The target was the putative DNA-binding transcriptional regulator AlpA.

Target sequence: MQNQHDSLLRLPEVLALIPVSRATWYAGMKEGRYPAPVSLGPRCVAWRASEIQQIVSRGASDTSCAN

Starting antibody Fv, numbered sequentially along each chain: VH: QVQLVQSGAEVKKPGASVKVSCKASGYTFTKHSIHWVRQAPGQGLEWMGRILPDRGTTKYAPRLQDRVTMTRDTSTSTVYMELSSLRSEDTAVYYCARLGVDEEDDTAYWGQGTTVTVSS VL: DVVMTQSPLSLPVTLGQPASISCKSSQSLDQGPGYTDLNWFQQRPGQSPRRLIYEASNRASGVPDRFSGSGSGTDFTLKISRVEAEDVGVYYCMQDSIYSITFGQGTRLEIK

Structure prediction before any mutation:
């Protein structure tokens, strides 16, 4: 059960785990390749660590990596 | 070259369902979402939703989410849009489209459109 | 839901003259530096829509340079510097957030 312990990651932490450009991350979210963020406030978003770990474990399925 | 080819026109009665296909070619099918957009006669464009073929994940417009289902078949590079409980206001041209912009390609690709007519 | 409002809805223009179309969103479309979720599409009579502009101001490949987009936040403009006969059609602004896509009502451009 993934709900017992989960944390929220800001974008720099996400990109440290999934090394793509900000542009690639935003494009992926629009296309459904990457999860939508959780809102922490009007201009403050984060991603659930469990959703990011799922990507790490499976690999981003269709990523154009900027290197 | 990217191409989206849709199934032919449909005439339906109110209460029925319609399923429109969209066959993709010229790119890696799983890398881009396919969106569905409809246009009633003389009206503007309405986004219905999208599907990413990789895992078949979908996002639907709230107005339609109770009646629309999108699926795909990766072996034939085909997406499907099914709209149930049809009403006369569902009469429209239905487009599939690849709308994503990336560093290599900023072109929107649209199918030729499928006319669905709902009449009693 | 992000509401996109275009004006004018009907735009008669003399050939060779400029045209300008406004689009306003109910929420800011800015997603960060260089990322604005605003597009312009052209639909010629009897055809599928064609992207003209993405990210508010970037002209898509193959689009003539007489088309330009500008704006940020909630206010956006499409301009045609000199209208040609093939520019007849309906123009749509479109927001493409991670949550949804919404089109404006369309602006019908006609040659008078």
């Amino acid at each position: 059960m993934q709900n017992q312990h989960d944390s929220l990651l800001r974008l720099p932490e996400v990109l440290a785990l999934i090394p793509v450009s900000r542009a690639t991350w935003y494009a992926g979210m629009k296309e459904g390749r990457y999860p939508a963020p959780v809102s922490l406030g009007p201009r403050c978003v984060a991603w659930r660590a469990s959703e990011i770990q799922q990507i790490v474990s499976r690999g981003a399925s269709d990523t154009s990596c900027a290197n | 070259q990217v191409q989206l080819v849709q199934s032919g026109a449909e005439v339906k009665k109110p209460g029925a369902s319609v399923k429109v296909s969209c066959k993709a070619s010229g790119y890696t099918f799983t890398k881009h979402s396919i969106h569905w957009v409809r246009q009633a006669p003389g009206q503007g464009l309405e986004w219905m939703g999208r599907i990413l073929p990789d895992r078949g994940t979908t996002k639907y417009a709230p107005r339609l989410q109770d009646r629309v289902t999108m699926t795909r078949d990766t072996s034939t590079s085909t997406v499907y849009m099914e709209l149930s409980s049809l009403r006369s206001e569902d009469t429209a041209v239905y487009y599939c489209a690849r709308l994503g912009v990336d560093e290599e390609d900023d072109t929107a690709y649209w199918g030729q459109g499928t006319t669905v007519t709902v009449s009693s | 839901d992000v509401v996109m409002t275009q004006s004018p809805l009907s735009l008669p223009v003399t050939l060779g003259q400029p045209a300008s179309i406004s689009c306003k969103s109910s929420q800011s479309l800015d997603q960060g530096p260089g990322y604005t979720d605003l597009n312009w599409f052209q639909q010629r009579p009897g055809q599928s829509p064609r992207r003209l502009i993405y990210e508010a101001s970037n002209r898509a490949s193959g689009v003539p340079d007489r088309f330009s987009g500008s704006g940020s936040g909630t206010d956006f403009t499409l301009k045609i510097s000199r209208v040609e006969a093939e520019d007849v059609g309906v123009y749509y602004c479109m927001q493409d957030s991670i949550y949804s896509i919404t089109f404006g009502q369309g602006t019908r451009l006609e040659i008078k």

Every structure and binding effect described here was predicted by computation rather than measured.

## Round 1: VH His32Arg + VL Tyr35Lys

VH His32, in CDR-H1, only grazed target Glu31, while VL Tyr35, in CDR-L1, rested against target Tyr26. The substitutions were predicted to improve binding, and the variant became the parent, the design on which further changes were made. VH Arg32 formed a salt bridge with target Glu31, VL Lys35 just brushed target Ala23, and VH Arg55 settled against target Arg58. Either the new charge pair or removal of the tyrosine could have helped.

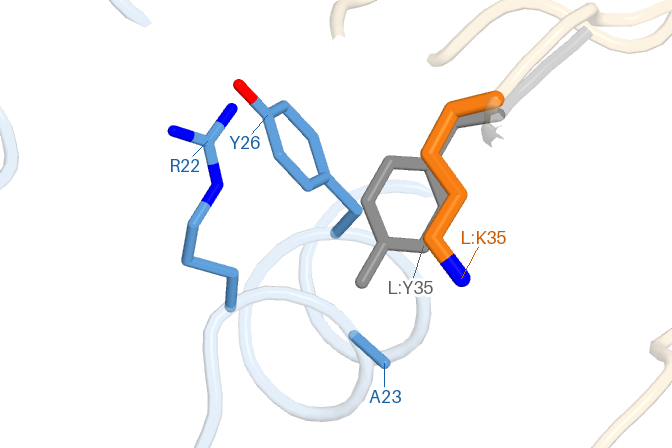
VL Tyr35Lys near target Arg22, Ala23 and Tyr26, with the old side chain gray, the new one orange and target residues blue. These views use one predicted model apiece and draw its polar contacts as dashes; only those that persist from model to model count as bonds in the text.

## Round 2: VH Thr30Met + VL Ile98Arg

VH Thr30 had no lasting contact, whereas VL Ile98, in CDR-L3, lay against target Met29, Lys30, Ala36 and Pro37. This pair was predicted to impair binding severely and was dropped. No reliable pose emerged, so the new contacts were unknown. Placing a charge against a largely nonpolar patch was a plausible cause, though the methionine could not be excluded.

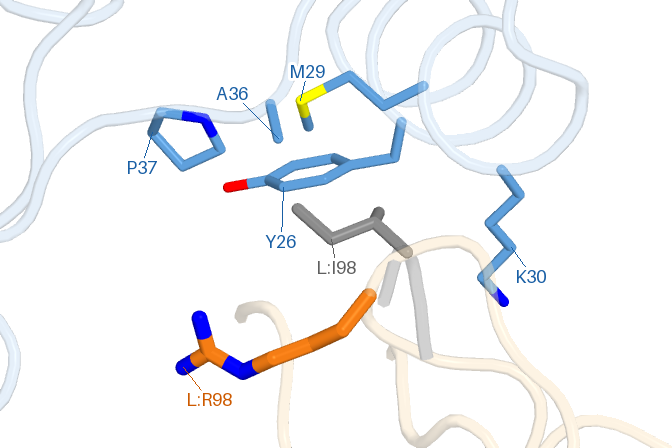
VL Ile98Arg, laid onto the parent's pose, with target Tyr26, Met29, Lys30, Ala36 and Pro37.

## Round 3: VH Arg32Lys + VH Val101Lys

VH Arg32 held the salt bridge to target Glu31, and VH Val101, in CDR-H3, skimmed target Ala27. Predicted binding was essentially unchanged, and the parent stayed. VH Lys32 scarcely reached target Glu31, VH Lys101 found no steady partner, and VL Asp37 gained contact with target Tyr26. The bridge was lost without evident cost, suggesting that it contributed little or was compensated for.

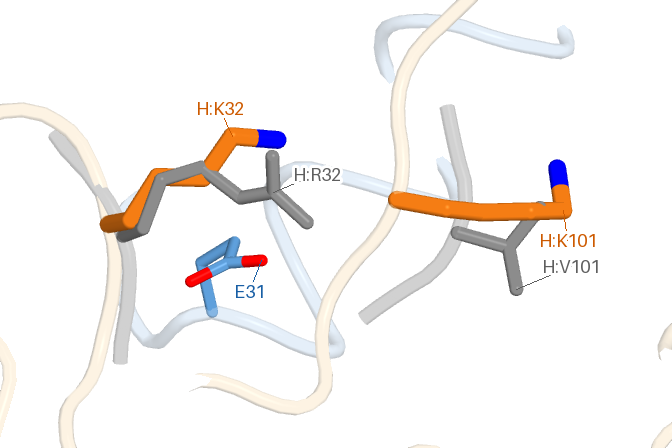
VH Arg32Lys + VH Val101Lys with target Glu31.

## Round 4: VH Arg50Leu + VL Asp96Gly

VH Arg50, in CDR-H2, leaned on target Glu31, and VL Asp96, in CDR-L3, made a salt bridge with target Lys30. Replacing both was predicted to impair binding greatly, so the parent was kept. The variant could not be placed on the target with confidence. Each substitution removed a charge complementary to its target neighbor, and either loss might have been responsible.

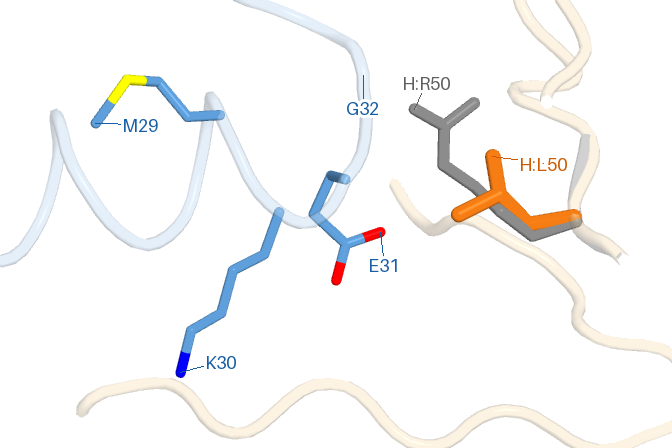
VH Arg50Leu, laid onto the parent's pose, with target Met29, Lys30, Glu31 and Gly32.

## Round 5: VH Thr57Asn + VL Lys35Ile

Both old residues made only glancing contact: VH Thr57, in CDR-H2, with target Gly32, and VL Lys35 with target Ala23. Together the substitutions were predicted to improve binding, and both were carried forward.

VH Asn57 hydrogen-bonded to the backbone of target Gly32, and VL Ile35 nestled against target Arg22 and Tyr26. Elsewhere, VL Asp96 packed against target Lys30, and VH Arg32 came near the like-charged target Arg33. An amide can reach backbone groups beyond threonine's range, and isoleucine suits an aromatic ring and an arginine's hydrocarbon stem, so either may have helped.

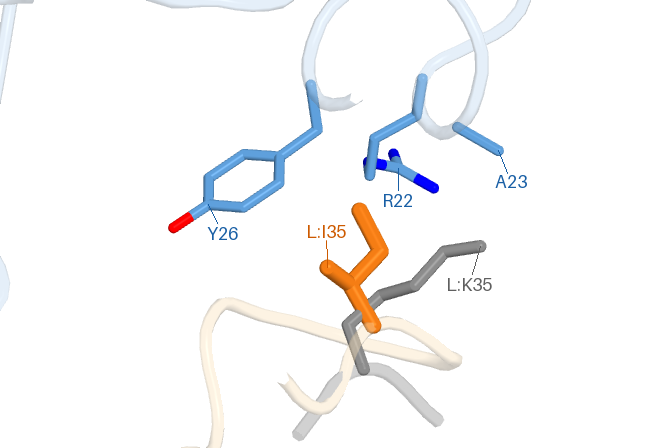
VL Lys35Ile with target Arg22, Ala23 and Tyr26.

## Round 6: VH Ser33His + VL Asp96Met

VH Ser33, in CDR-H1, sat against target Glu31 and hydrogen-bonded to it. VL Asp96 held target Lys30 through a salt bridge, a backbone hydrogen bond and packing. The change was predicted to impair binding sharply and was discarded. There was no dependable pose to inspect, but histidine may have crowded a site suited to serine, and methionine could not balance the lysine's charge.

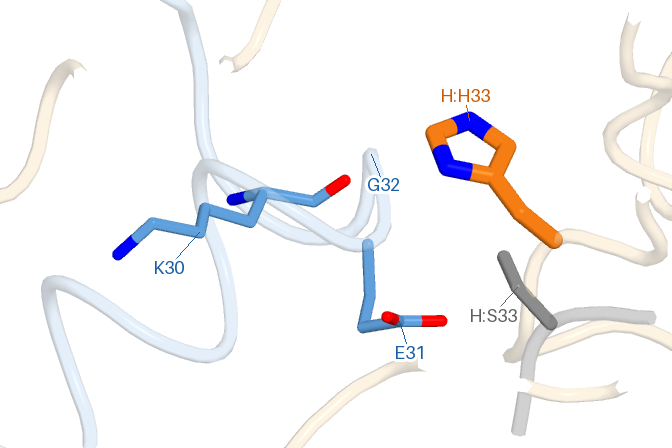
VH Ser33His with target Lys30, Glu31 and Gly32.

## Round 7: VH Gly100Ile + VL Ser97Asn

VH Gly100, in CDR-H3, hardly met target Glu31, and VL Ser97, in CDR-L3, was similarly marginal to target Lys30. This combination was predicted to improve binding and became the parent.

VH Ile100 fitted against target Ala27, Lys30 and Glu31, while VL Asn97 remained peripheral. VH Arg32 gained packing with target Glu31, as did VH Glu103 with target Ala23. VH Ser33 moved a hydrogen bond from the backbone of target Glu31 to its side chain, and VL Ile98 lost its packing with target Lys30. Filling the space beside the target helix seemed the likelier benefit, although isoleucine was not tested alone.

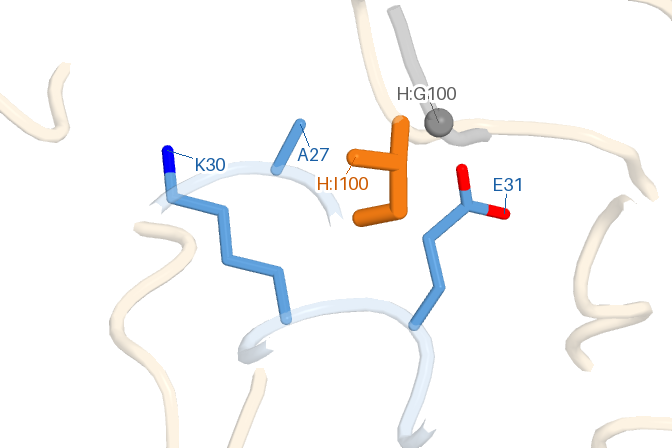
VH Gly100Ile with target Ala27, Lys30 and Glu31.

## Round 8: VH Leu52Ile + VH Asn57Ser

In CDR-H2, VH Leu52 covered target Gly32 and Arg33, and VH Asn57 bonded to the backbone of that glycine. The substitutions were predicted to impair binding and were not kept. VH Ile52 lay against target Glu31 instead, VH Ser57 made no persistent contact, and VH Arg32 and Ser33 lost their packing with target Glu31. Altered branching and a shorter polar side chain may have loosened the hold on this target loop.

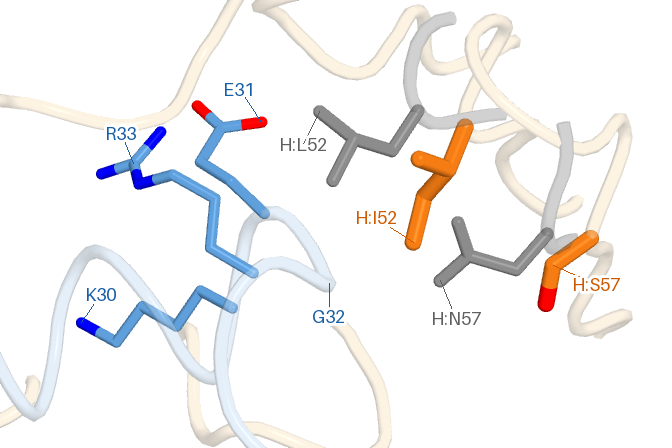
VH Leu52Ile + VH Asn57Ser with target Lys30, Glu31, Gly32 and Arg33.

## Round 9: VH Ile100Arg + VH Asp102Ile

VH Ile100 spanned target Ala27, Lys30 and Glu31, while VH Asp102 sat near the like charge of that glutamate. The parent remained, as the pair was predicted to impair binding. VH Arg100 still contacted target Lys30 and Glu31, but left Ala27 and brought positive charge near the lysine. VH Ile102 had no stable contact, and VH Lys31 lost its backbone hydrogen bond to target Arg33. The new repulsion and lost contacts may have outweighed any relief from removing the aspartate.

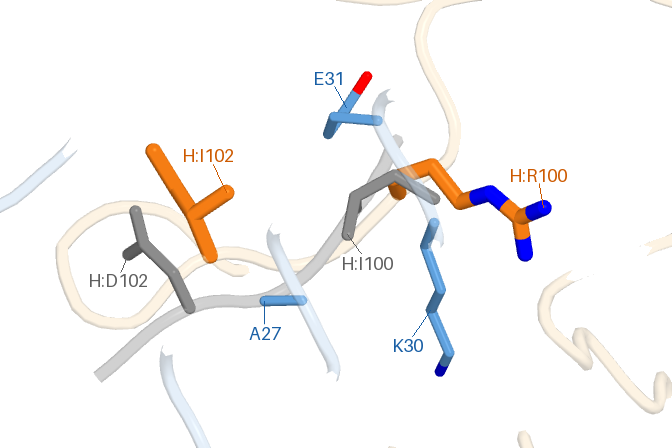
VH Ile100Arg + VH Asp102Ile with target Ala27, Lys30 and Glu31.

## Round 10: VH Arg32His + VH Leu52Asn

VH Arg32 packed and paired its charge with target Glu31, and VH Leu52 rested on target Gly32 and Arg33. Binding was predicted to stay about the same, and neither substitution was adopted. VH His32 only grazed target Glu31, while VH Asn52 hydrogen-bonded to that residue's backbone. The new bond may have offset the losses, or the lost contacts may have mattered little.

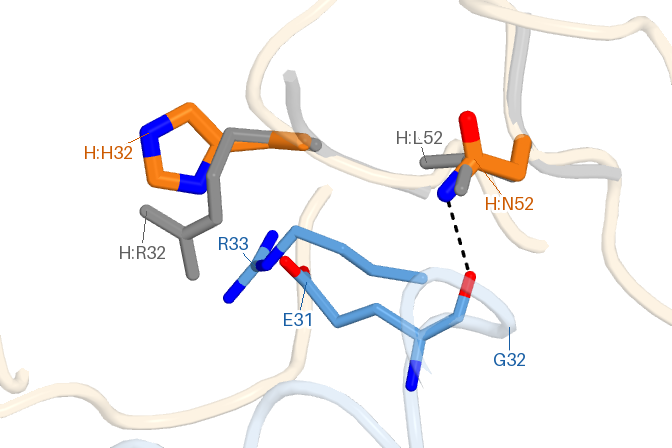
VH Arg32His + VH Leu52Asn with target Glu31, Gly32 and Arg33.

## Round 11: VL Ile35Leu + VL Asp96Trp

VL Ile35 contacted target Arg22 and Tyr26, and VL Asp96 was salt-bridged to target Lys30. Predicted to impair binding, these substitutions were set aside. VL Leu35 shifted to target Ala23, and VL Trp96 lay against target Lys30 without the former polar bonds. VL Asp37 and Ile98 gained contacts with target Tyr26, but VH Arg32 lost its bridge to target Glu31. Nonpolar contact was probably a poor replacement for charge pairing at the lysine, though the leucine may also have cost something.

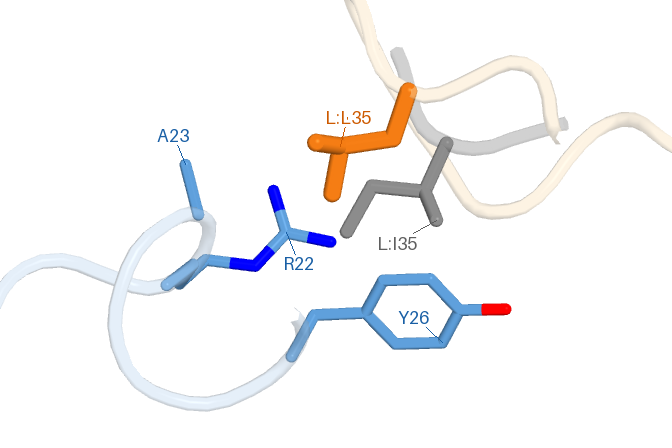
VL Ile35Leu with target Arg22, Ala23 and Tyr26.

## Round 12: VH Arg32His + VH Asp106Gln

VH Arg32 formed its salt bridge with target Glu31, whereas VH Asp106, in CDR-H3, had no regular target partner. The prediction showed no appreciable change in binding, and the parent stood. VH His32 hydrogen-bonded to target Glu31, and VH Gln106 remained unengaged. A polar side chain at VH position 32 appeared sufficient, even without a salt bridge.

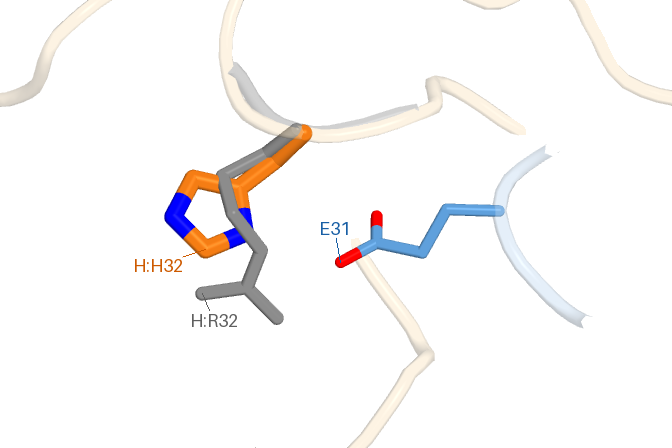
VH Arg32His with target Glu31.

## Round 13: VH Ile100Arg + VL Tyr99Ile

VH Ile100 lay across target Ala27, Lys30 and Glu31, and VL Tyr99, in CDR-L3, brushed target Ala36 and Pro37. Changing them was predicted to impair binding, leaving the parent in place. VH Arg100 hydrogen-bonded to the backbone of target Lys30 but again sat near its charge and missed target Ala27. VL Ile99 made no lasting contact, and VH Glu103 lost a hydrogen bond to target Ser21. With round 9, this suggested that arginine fitted the site poorly, although both tests included another substitution.

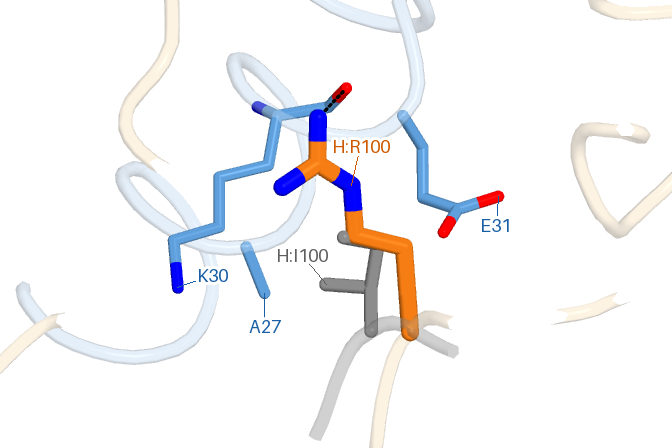
VH Ile100Arg with target Ala27, Lys30 and Glu31.

## Round 14: VH Glu103Gln + VL Asp96Gln

VH Glu103, in CDR-H3, hydrogen-bonded to target Ser21 and Thr24 and rested on Ala23, while VL Asp96 paired with target Lys30. Exchanging both acids for amides was predicted to impair binding, and the variant was dropped. VH Gln103 scarcely reached target Thr24, and VL Gln96 only skimmed target Lys30. Carboxylates probably suited both the hydroxyls and the lysine better, but the two effects could not be separated.

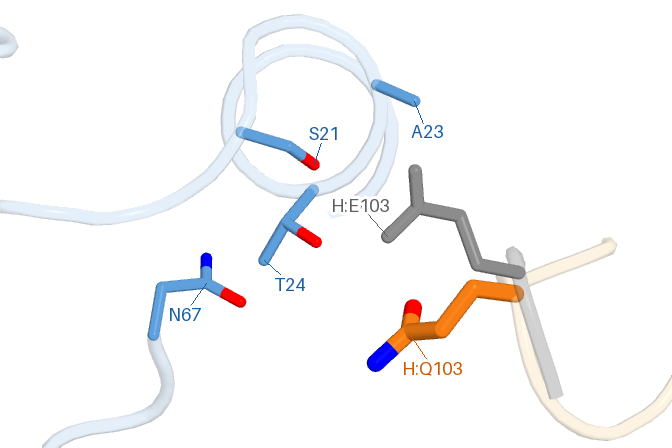
VH Glu103Gln with target Ser21, Ala23, Thr24 and Asn67.

## Round 15: VL Ile35Tyr + VL Asp96Trp

VL Ile35 sat against target Arg22 and Tyr26, and VL Asp96 gripped target Lys30. The pair was predicted to impair binding severely and was rejected.

VL Tyr35 contacted target Tyr26 and hydrogen-bonded to target Lys30, against which VL Trp96 also lay. The pose shifted, and VH Lys31 and Arg32 lost their respective bonds to target Arg33 and Glu31. This variant differed from that of round 11 only at VL position 35, so tyrosine fared worse than leucine alongside the tryptophan. Two large rings near one lysine may have displaced the binder.

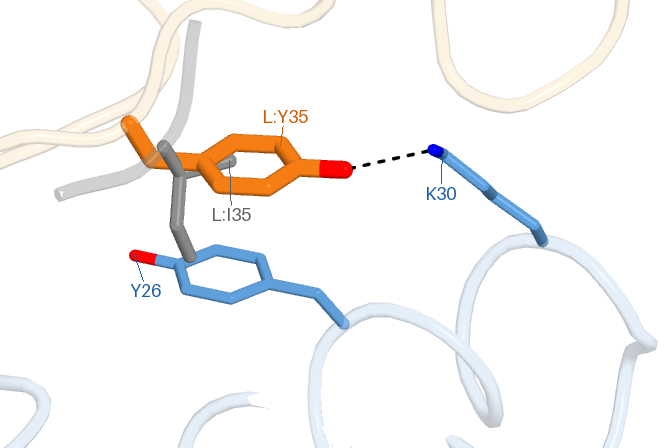
VL Ile35Tyr, with the parent laid onto the new pose, beside target Tyr26 and Lys30.

## Round 16: VH Asn57Thr + VH Glu103Tyr

VH Asn57 bonded to the backbone of target Gly32, and VH Glu103 engaged target Ser21, Ala23 and Thr24. These substitutions were predicted to impair binding, so neither was retained. VH Thr57 merely brushed target Gly32, and VH Tyr103 found no steady contact. Lost hydrogen bonds at one or both sites were the likely cause.

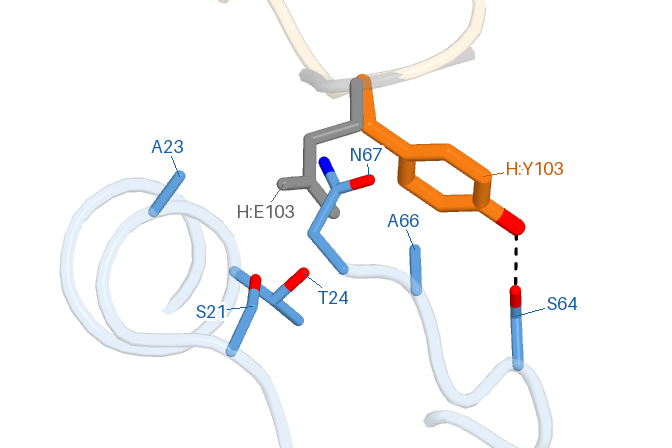
VH Glu103Tyr with target Ser21, Ala23, Thr24, Ser64, Ala66 and Asn67.

## What the predictions favored

The best design came from round 7 and was predicted to bind far better than the start, with moderate confidence in its modelled interface. It carried VH His32Arg + Thr57Asn + Gly100Ile and VL Tyr35Ile + Ser97Asn.

Final sequence: VH: QVQLVQSGAEVKKPGASVKVSCKASGYTFTKRSIHWVRQAPGQGLEWMGRILPDRGNTKYAPRLQDRVTMTRDTSTSTVYMELSSLRSEDTAVYYCARLIVDEEDDTAYWGQGTTVTVSS VL: DVVMTQSPLSLPVTLGQPASISCKSSQSLDQGPGITDLNWFQQRPGQSPRRLIYEASNRASGVPDRFSGSGSGTDFTLKISRVEAEDVGVYYCMQDNIYSITFGQGTRLEIK

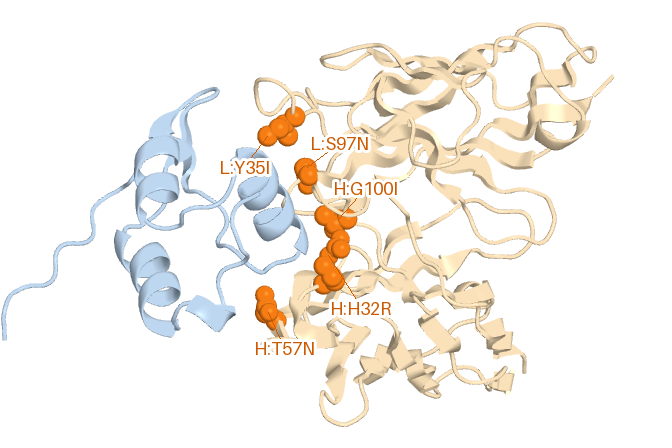
The final complex, with the target pale blue, the binder pale orange and side chains that differ from the start as orange spheres.

Because substitutions came in pairs, preferences at single positions remained inferences. The predictions favored a binder centered on target Lys30 and Glu31. Acidic VL Asp37 and Asp96 met the lysine, small polar VH Ser33 bonded to the glutamate, and nonpolar VH Ile100 lay against both. Around this core, they favored aliphatic side chains at VL 35, against target Arg22 and Tyr26, and at VL 98, against target Met29, Ala36 and Pro37. They also favored an amide at VH 57 for the backbone of target Gly32, and a carboxylate at VH 103 for target Ser21 and Thr24. VH 32 tolerated arginine, lysine or histidine, and VH 52 leucine or asparagine.

Above all, the predictions argued against replacing VL Asp96, since every variant lacking it fared worse. They also cautioned against arginine at VH 100 or VL 98, bulk at VH 33, paired aromatic rings at VL 35 and 96, and the loss of VH Arg50, Asn57 or Glu103.